Antibody Fv variants against Caballeronia RNA polymerase subunit alpha

The surface covered by this antibody Fv centred on a helix and the loop that follows it, with nonpolar side chains in the middle and charged ones around the rim. It belonged to DNA-directed RNA polymerase subunit alpha from Caballeronia, of which the sequence here may represent a single domain.

Target sequence: MSEEQEPRPRPTRAALHLPRRICNALDRDGLRTIDQLLQVDREHLRTLPGLGPGSVTEIEVALALYGLALKDGGPNE

Starting Fv: VH: QVQLVQSGAEVKKPGASVKVSCKASGYTFTNYFMHWVRQAPGQRPEWMGWIAHDPTYIKYSQKFQDRVNLTRDTSASTVFMELINLRFEDTAIYYCIRQYREMPWGQGTLVTVSS VL: EIVLTQSPLSLPVTLGQPASISCRSSQDQPPLFGYALLNWFQQRPGQSPRRLIYKSEDLTSGVPDRFSGSGSGTDFTLRISRVEAEDIGVYYCMQTQIPPLTFGQGTRLEIK

Folding the sequences together gives this model.
Amino acid sequence: MSEEQEPRPRPTRAALHLPRRICNALDRDGLRTIDQLLQVDREHLRTLPGLGPGSVTEIEVALALYGLALKDGGPNE
Amino acid sequence: QVQLVQSGAEVKKPGASVKVSCKASGYTFTNYFMHWVRQAPGQRPEWMGWIAHDPTYIKYSQKFQDRVNLTRDTSASTVFMELINLRFEDTAIYYCIRQYREMPWGQGTLVTVSS
Amino acid sequence: EIVLTQSPLSLPVTLGQPASISCRSSQDQPPLFGYALLNWFQQRPGQSPRRLIYKSEDLTSGVPDRFSGSGSGTDFTLRISRVEAEDIGVYYCMQTQIPPLTFGQGTRLEIK
Repeated sequence: MSEEQEPRPRPTRAALHLPRRICNALDRDGLRTIDQLLQVDREHLRTLPGLGPGSVTEIEVALALYGLALKDGGPNE
Repeated sequence: QVQLVQSGAEVKKPGASVKVSCKASGYTFTNYFMHWVRQAPGQRPEWMGWIAHDPTYIKYSQKFQDRVNLTRDTSASTVFMELINLRFEDTAIYYCIRQYREMPWGQGTLVTVSS
Repeated sequence: EIVLTQSPLSLPVTLGQPASISCRSSQDQPPLFGYALLNWFQQRPGQSPRRLIYKSEDLTSGVPDRFSGSGSGTDFTLRISRVEAEDIGVYYCMQTQIPPLTFGQGTRLEIK
């Protein structure tokens, strides 16, 4: 008998396990879901108060664990 | 066009090491992560790890973490995969794969381990 | 780690006919972000693989709409509504839902 996996709720950013400081900055800009986060690029995130270059990289690393990227993971040109 | 051009085939003895290069062009090198995957004859592809555009962020497969080292050289637009203490079962084609979008693969590098 | 089992491993088809490839996961992969993180790659003869489908059913830019993906949980399917000659090759599923990322064995599509 395989272990039953609980169905995951609607997409939220919580599954990325980002530090509180990063979550606070994203919340202030209204980026509460993964789908919302995937619609912004690196430059947008760099404009948010409380997000330095290291924080933006942490977001990208968390997404990459699941094969996801910010918007400017963009065209292959 | 996005291109990932890997170094040529290598023949190694057990216990040696190999370092495969993957030179990238046709995109902004510093915006993308790079994966490494290998495929032994008759086997499914097997993920080895990735290196971020910031080379201090690296993730290794638990199977390979003691023997694989990933690095990147931004000035040469090149990533490297080094595998040490080679064994016969390390005979495989090794691929770099750019993360995101189409996830293009390099052409592959055959590494043959034989005595 | 998650084992992905593809079937069939070899699929001969007639041009213009549909084709269907199955990928079954060893564990239930419920939607983590509202979608399954299951990908499909195509490797044409003599070429490097490229991604056709991500998030189970989303087509990569430039992929013809005769390709489609579906499924959730443990069962996923790649469909080609009308097989064309350029569709010959090997198809792999790949999941990133539960690390580490893993691949299926591949399915060889052949034209009769």

Residues are numbered sequentially along each chain, not by an antibody convention. Every structure and outcome below was computed, and none was measured at the bench. Each variant was made from, and compared with, the baseline, meaning the best design up to that point.

1. Heavy Asn31→Lys put a longer, positively charged side chain in CDR-H1. The starting Fv could not be placed reliably on the target, so the asparagine had no assignable partners. Predicted binding was essentially unchanged, and the mutation was not kept. The lysine only grazed target Arg42, probably too marginal a contact to matter.

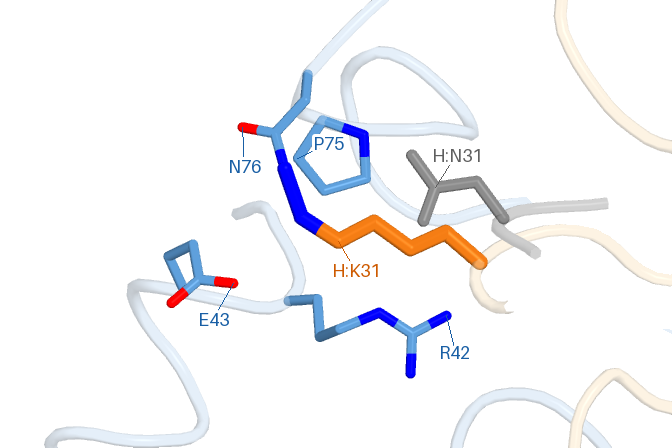
Heavy Asn31→Lys is shown near target Arg42, Glu43, Pro75 and Asn76, with the old side chain gray, the new one orange and the target's residues blue. Here and below, any dashes link polar atoms that lie close in one sampled model; the description keeps to bonds found in a majority of the models.

2. Heavy Tyr100→Trp enlarged an aromatic residue in CDR-H3 whose contacts were likewise undefined. The mutation was predicted to be neutral, and the baseline stood. Tryptophan rested against target Ala69, suggesting that there was room for the bigger ring but little to gain from it.

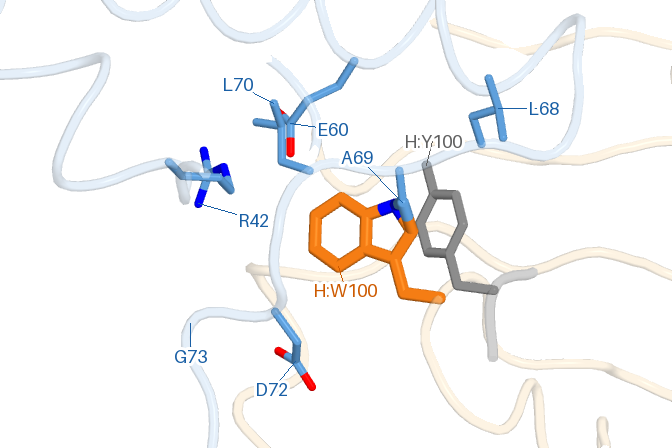
Heavy Tyr100→Trp is shown with target residues including Leu68, Ala69, Leu70 and Asp72.

3. Heavy Tyr57→Ser cut a CDR-H2 aromatic, with no established contacts, down to a small polar side chain. The predicted effect was negative. This variant had no dependable pose either, so the loss of a useful packing surface was only a possible explanation.

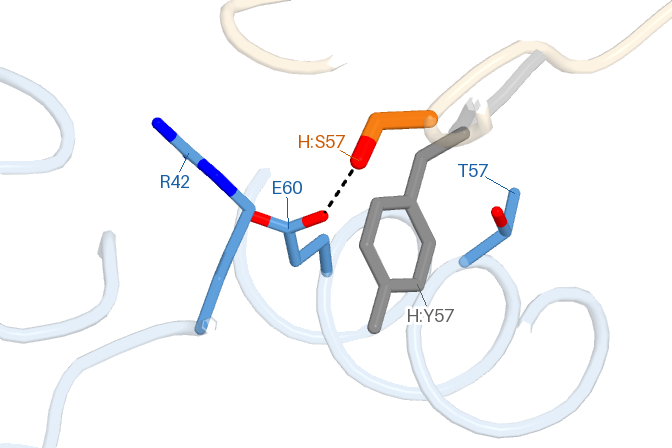
Heavy Tyr57→Ser is shown near target Arg42, Thr57 and Glu60, with the old binder laid onto the new pose.

4. Heavy Tyr32→Trp exchanged a phenol for an indole in CDR-H1, where the tyrosine's partners were unknown. Predicted binding was reduced, and the tyrosine stayed. The placement remained uncertain, leaving no contacts to show whether the added bulk or the missing hydroxyl was responsible.

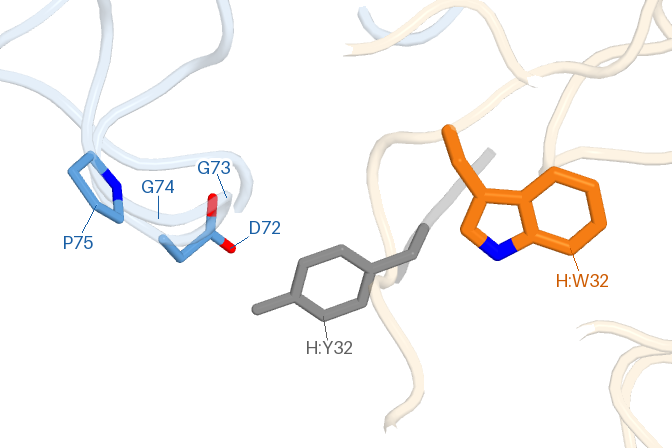
Heavy Tyr32→Trp is shown beside target Asp72, Gly73, Gly74 and Pro75.

5. Light Pro30→Leu replaced a rigid CDR-L1 residue that had no defined position against the target. It was predicted to be tolerated, without benefit, and was not carried forward. Leucine made no persistent contact with the target, which may be why it mattered so little.

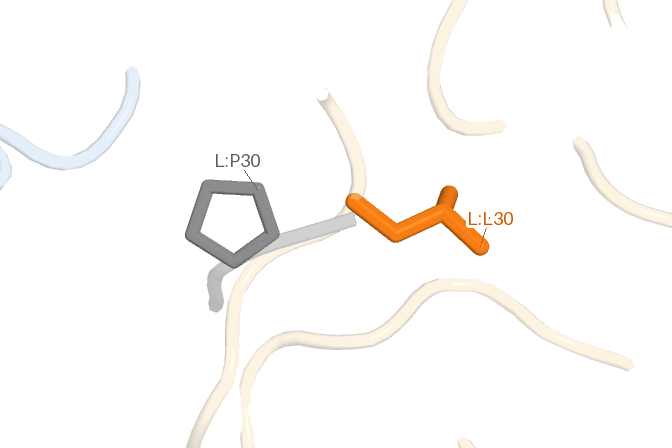
Light Pro30→Leu is shown with the old binder laid onto the new pose and no target residue close enough to draw.

6. Heavy Tyr32→Asn put a small amide in place of the CDR-H1 tyrosine, whose contacts were still unresolved. This was predicted to be deleterious. No trustworthy pose emerged, but since both a larger aromatic and a smaller polar residue had fared worse, tyrosine's particular combination of reach and hydroxyl may have counted.

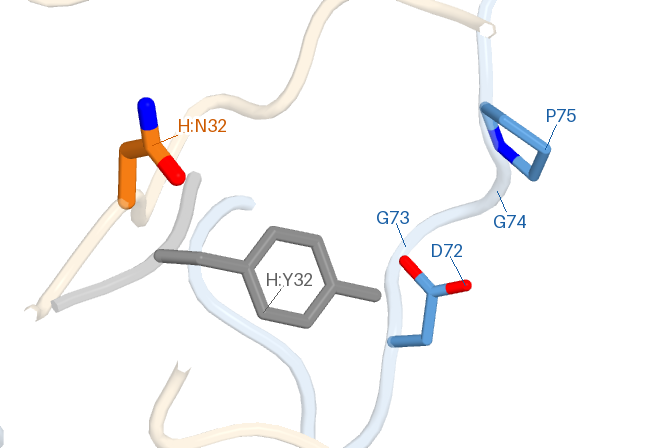
Heavy Tyr32→Asn is shown beside the target stretch from Asp72 to Pro75.

7. Light Pro31→Gln swapped another CDR-L1 proline, also without assignable partners, for a flexible polar residue. Predicted binding stayed about the same, and the starting Fv remained the baseline. The complex was still too uncertain to offer a structural explanation.

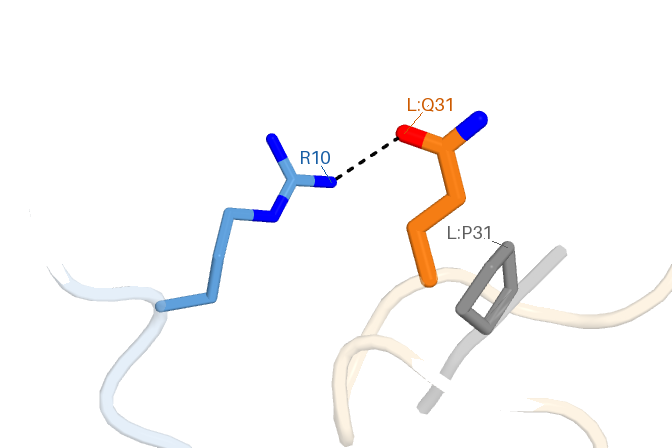
Light Pro31→Gln is shown with target Arg10.

8. Heavy Gln99→Leu made a CDR-H3 position nonpolar; what the glutamine touched could not be established. The mutation was predicted to be damaging and was dropped. With no reliable placement for the variant, either the lost hydrogen-bonding capacity or the branched shape could have been the cause.

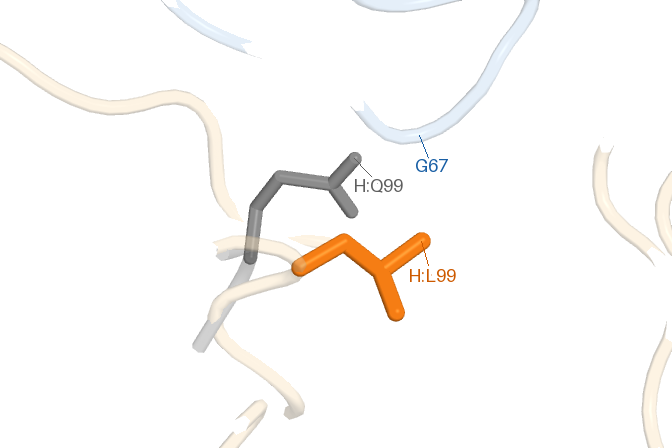
Heavy Gln99→Leu is shown near target Gly67, with the old binder laid onto the new pose.

9. Heavy Gln99→His replaced the same unplaced glutamine with an imidazole. Predicted binding was improved, and this variant became the baseline. The Fv now adopted a defined pose, in which the histidine lay against target Ala64, Gly67 and Leu68 and hydrogen-bonded to the Leu68 backbone. A flat, polar ring plausibly suited the exposed main chain at the end of the helix, being less flexible than glutamine while offering a hydrogen bond that leucine's side chain could not.

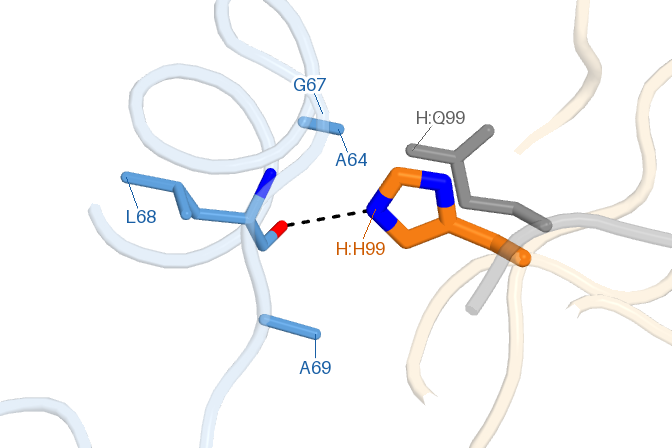
Heavy Gln99→His is shown with target Ala64, Gly67, Leu68 and Ala69.

10. Light Leu101→Phe introduced an aromatic ring into CDR-L3, where leucine had made no consistent target contact. The predicted effect was strongly positive, and the mutation joined heavy His99 in the baseline. Phenylalanine packed against target Leu65, Tyr66 and Gly67. Elsewhere, heavy Trp50 gained a hydrogen bond to the target Ala64 backbone and packing against Leu65, while light Tyr35 settled against target Asp35. Packing was lost between heavy His53 and target Arg42, and between light Phe33 and target Leu16. The ring apparently reached a surface that leucine could not, and may have seated the neighbouring loops better around the helix end.

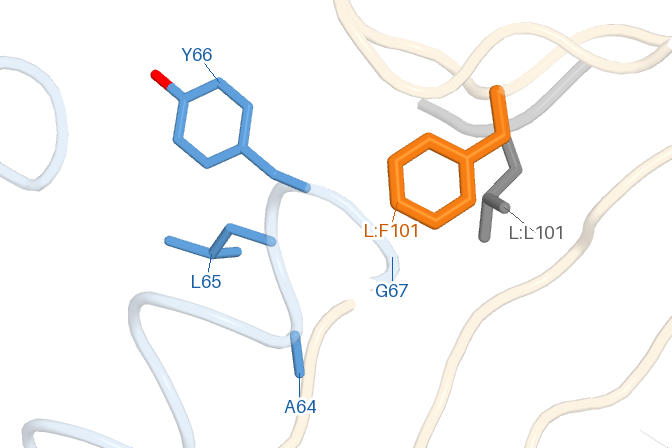
Light Leu101→Phe is shown with target Ala64, Leu65, Tyr66 and Gly67.

11. Heavy Phe33→Gln substituted an amide for the CDR-H1 ring that covered target Glu60, Val61 and Ala64. Predicted binding was sharply reduced, so phenylalanine was retained. The variant could no longer be placed with confidence. A flexible polar side chain was probably a poor substitute for a broad nonpolar face lying across successive turns of the helix.

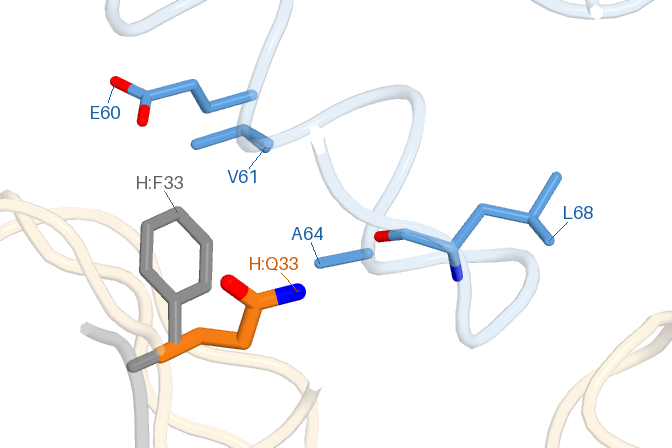
Heavy Phe33→Gln is shown near target Glu60, Val61, Ala64 and Leu68, with the variant laid onto the earlier design's pose.

12. Light Phe101→Trp enlarged the ring that sat against target Leu65, Tyr66 and Gly67. The exchange was predicted to be neutral, and the baseline kept phenylalanine. Tryptophan preserved those contacts and also reached target Ala64, while light Phe33 regained target Leu16. However, heavy Trp50 lost its hydrogen bond to the target Ala64 backbone. The gains and the loss may have cancelled, with either aromatic supplying the reach that leucine lacked.

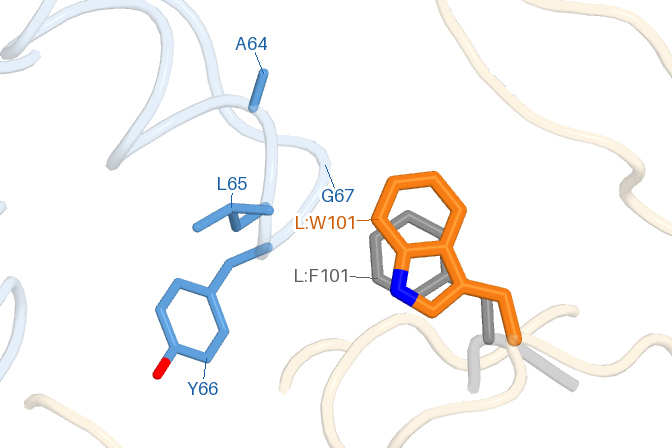
Light Phe101→Trp is shown against the target stretch from Ala64 to Gly67.

13. Light Leu37→Trp placed a large aromatic in CDR-L1, where leucine nestled against target Tyr66 and Leu68. It was predicted to be severely damaging and was discarded. The defined pose disappeared, so no new contacts could be read. Most likely leucine already filled the available space, and the indole could not fit without disturbing the interface.

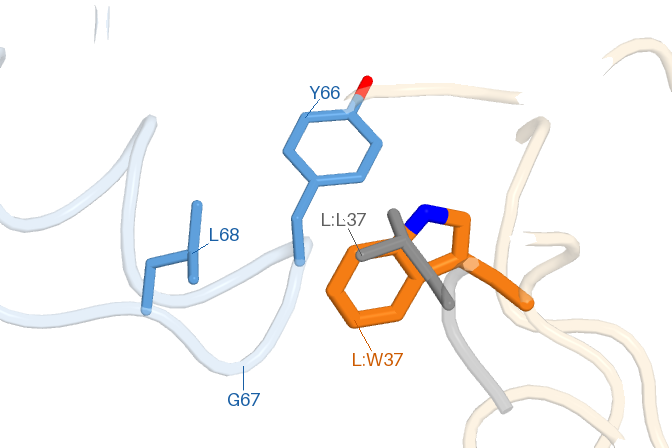
Light Leu37→Trp is shown with target Tyr66, Gly67 and Leu68.

14. Heavy Phe33→Ile put a branched aliphatic residue in place of the ring spanning target Glu60, Val61 and Ala64. The predicted effect was negative, though less so than with glutamine, and the baseline held. Isoleucine contacted only Val61. Heavy Trp50 lost both its packing and its backbone hydrogen bond at target Ala64, and heavy Tyr32 lost its hydrogen bond to target Asp72. New hydrogen bonds, from heavy His53 to target Thr57 and from heavy Arg101 to the backbone of target Ala69 and Leu70, evidently did not compensate. The position seemed to need the breadth of the ring as well as its hydrophobicity.

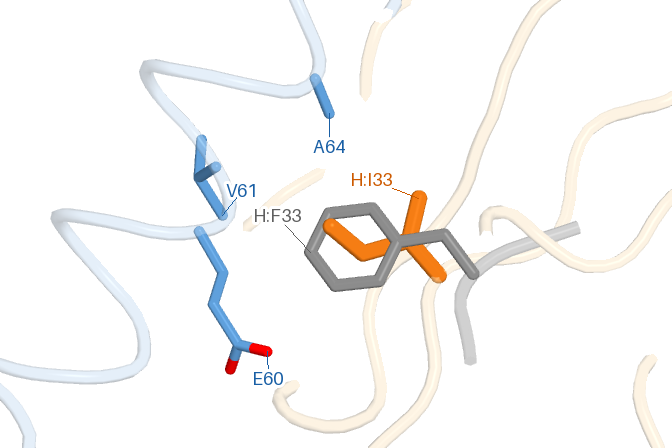
Heavy Phe33→Ile is shown with target Glu60, Val61 and Ala64.

15. Heavy Thr28→Tyr/heavy Asn31→Lys/light Tyr35→Phe altered CDR-H1 and CDR-L1 together. In the baseline, heavy Thr28 brushed target Glu77, heavy Asn31 hydrogen-bonded to target Arg42 and Glu77, and light Tyr35 both leaned on and hydrogen-bonded to target Asp35. The combination was predicted to be advantageous and became the baseline. Heavy Tyr28 lay against target Asn76, while heavy Lys31 gave up the asparagine's hydrogen bonds and only skimmed target Glu43 and Glu60. Light Phe35 now met target Ile34 and Leu68. Nearby, light Phe33 picked up target Leu16 and Leu68, and light Lys55 lost its packing against Leu68. Removing the hydroxyl may have let CDR-L1 settle onto the nonpolar patch, but no single mutation could be credited. Only the lysine had been tried alone, with a neutral prediction, and that was in the starting Fv.

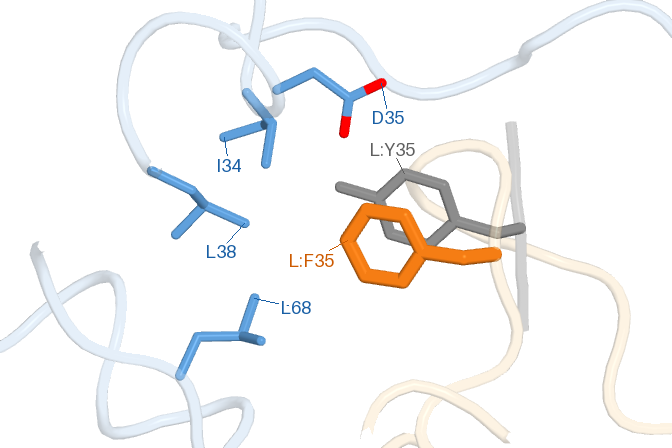
Light Tyr35→Phe is shown with target Ile34, Asp35, Leu38 and Leu68.

The best design overall was variant 15, carrying heavy Thr28→Tyr/Asn31→Lys/Gln99→His and light Tyr35→Phe/Leu101→Phe. Its predicted binding was greatly improved over the start, although confidence in the modelled interface was only moderate.

Final Fv: VH: QVQLVQSGAEVKKPGASVKVSCKASGYYFTKYFMHWVRQAPGQRPEWMGWIAHDPTYIKYSQKFQDRVNLTRDTSASTVFMELINLRFEDTAIYYCIRHYREMPWGQGTLVTVSS VL: EIVLTQSPLSLPVTLGQPASISCRSSQDQPPLFGFALLNWFQQRPGQSPRRLIYKSEDLTSGVPDRFSGSGSGTDFTLRISRVEAEDIGVYYCMQTQIPPFTFGQGTRLEIK

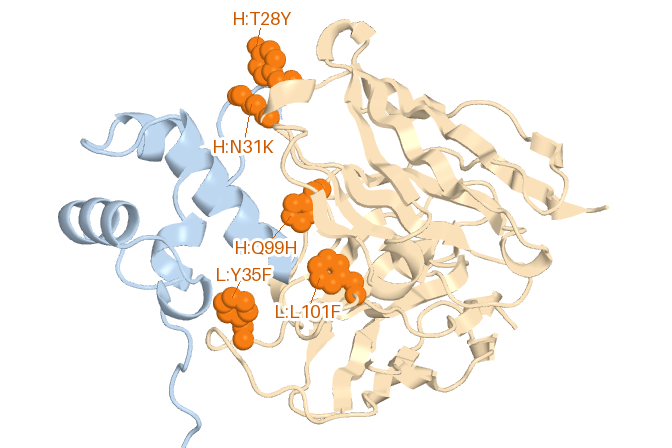
The whole final complex is shown with the target pale blue, the binder pale orange and the side chains that differ from the start as orange spheres.

Taken together, the predictions favored a binder that surrounded the target's helix end, from Glu60 to Leu68, with rings and hydrogen-bonded to its backbone. The clearest preferences were for histidine at heavy 99, against target Gly67 and the Leu68 main chain; an aromatic at light 101, where phenylalanine was enough; and phenylalanine at heavy 33, across target Glu60, Val61 and Ala64. Heavy Trp50 and light Thr96 also bonded to the target backbone, at Ala64 and Tyr66 respectively, though neither was varied.

Beside that core, the modelled interface matched the nonpolar patch of target Ala15, Leu16, Ile34, Tyr66 and Leu68 with light Leu32, Phe33, Phe35 and Leu37. The charged rim took polar partners: heavy Tyr32 hydrogen-bonded to target Asp72, heavy Arg101 formed a salt bridge with it, and heavy His53 bonded to target Arg42 and Glu60. The predictions argued against replacing heavy Tyr32 with tryptophan or asparagine, stripping the heavy Tyr57 ring that finally covered target Thr57 and Val61, or putting leucine at heavy 99. Most strongly, they disfavored a polar substitute for heavy Phe33 and the bulk of tryptophan at light 37.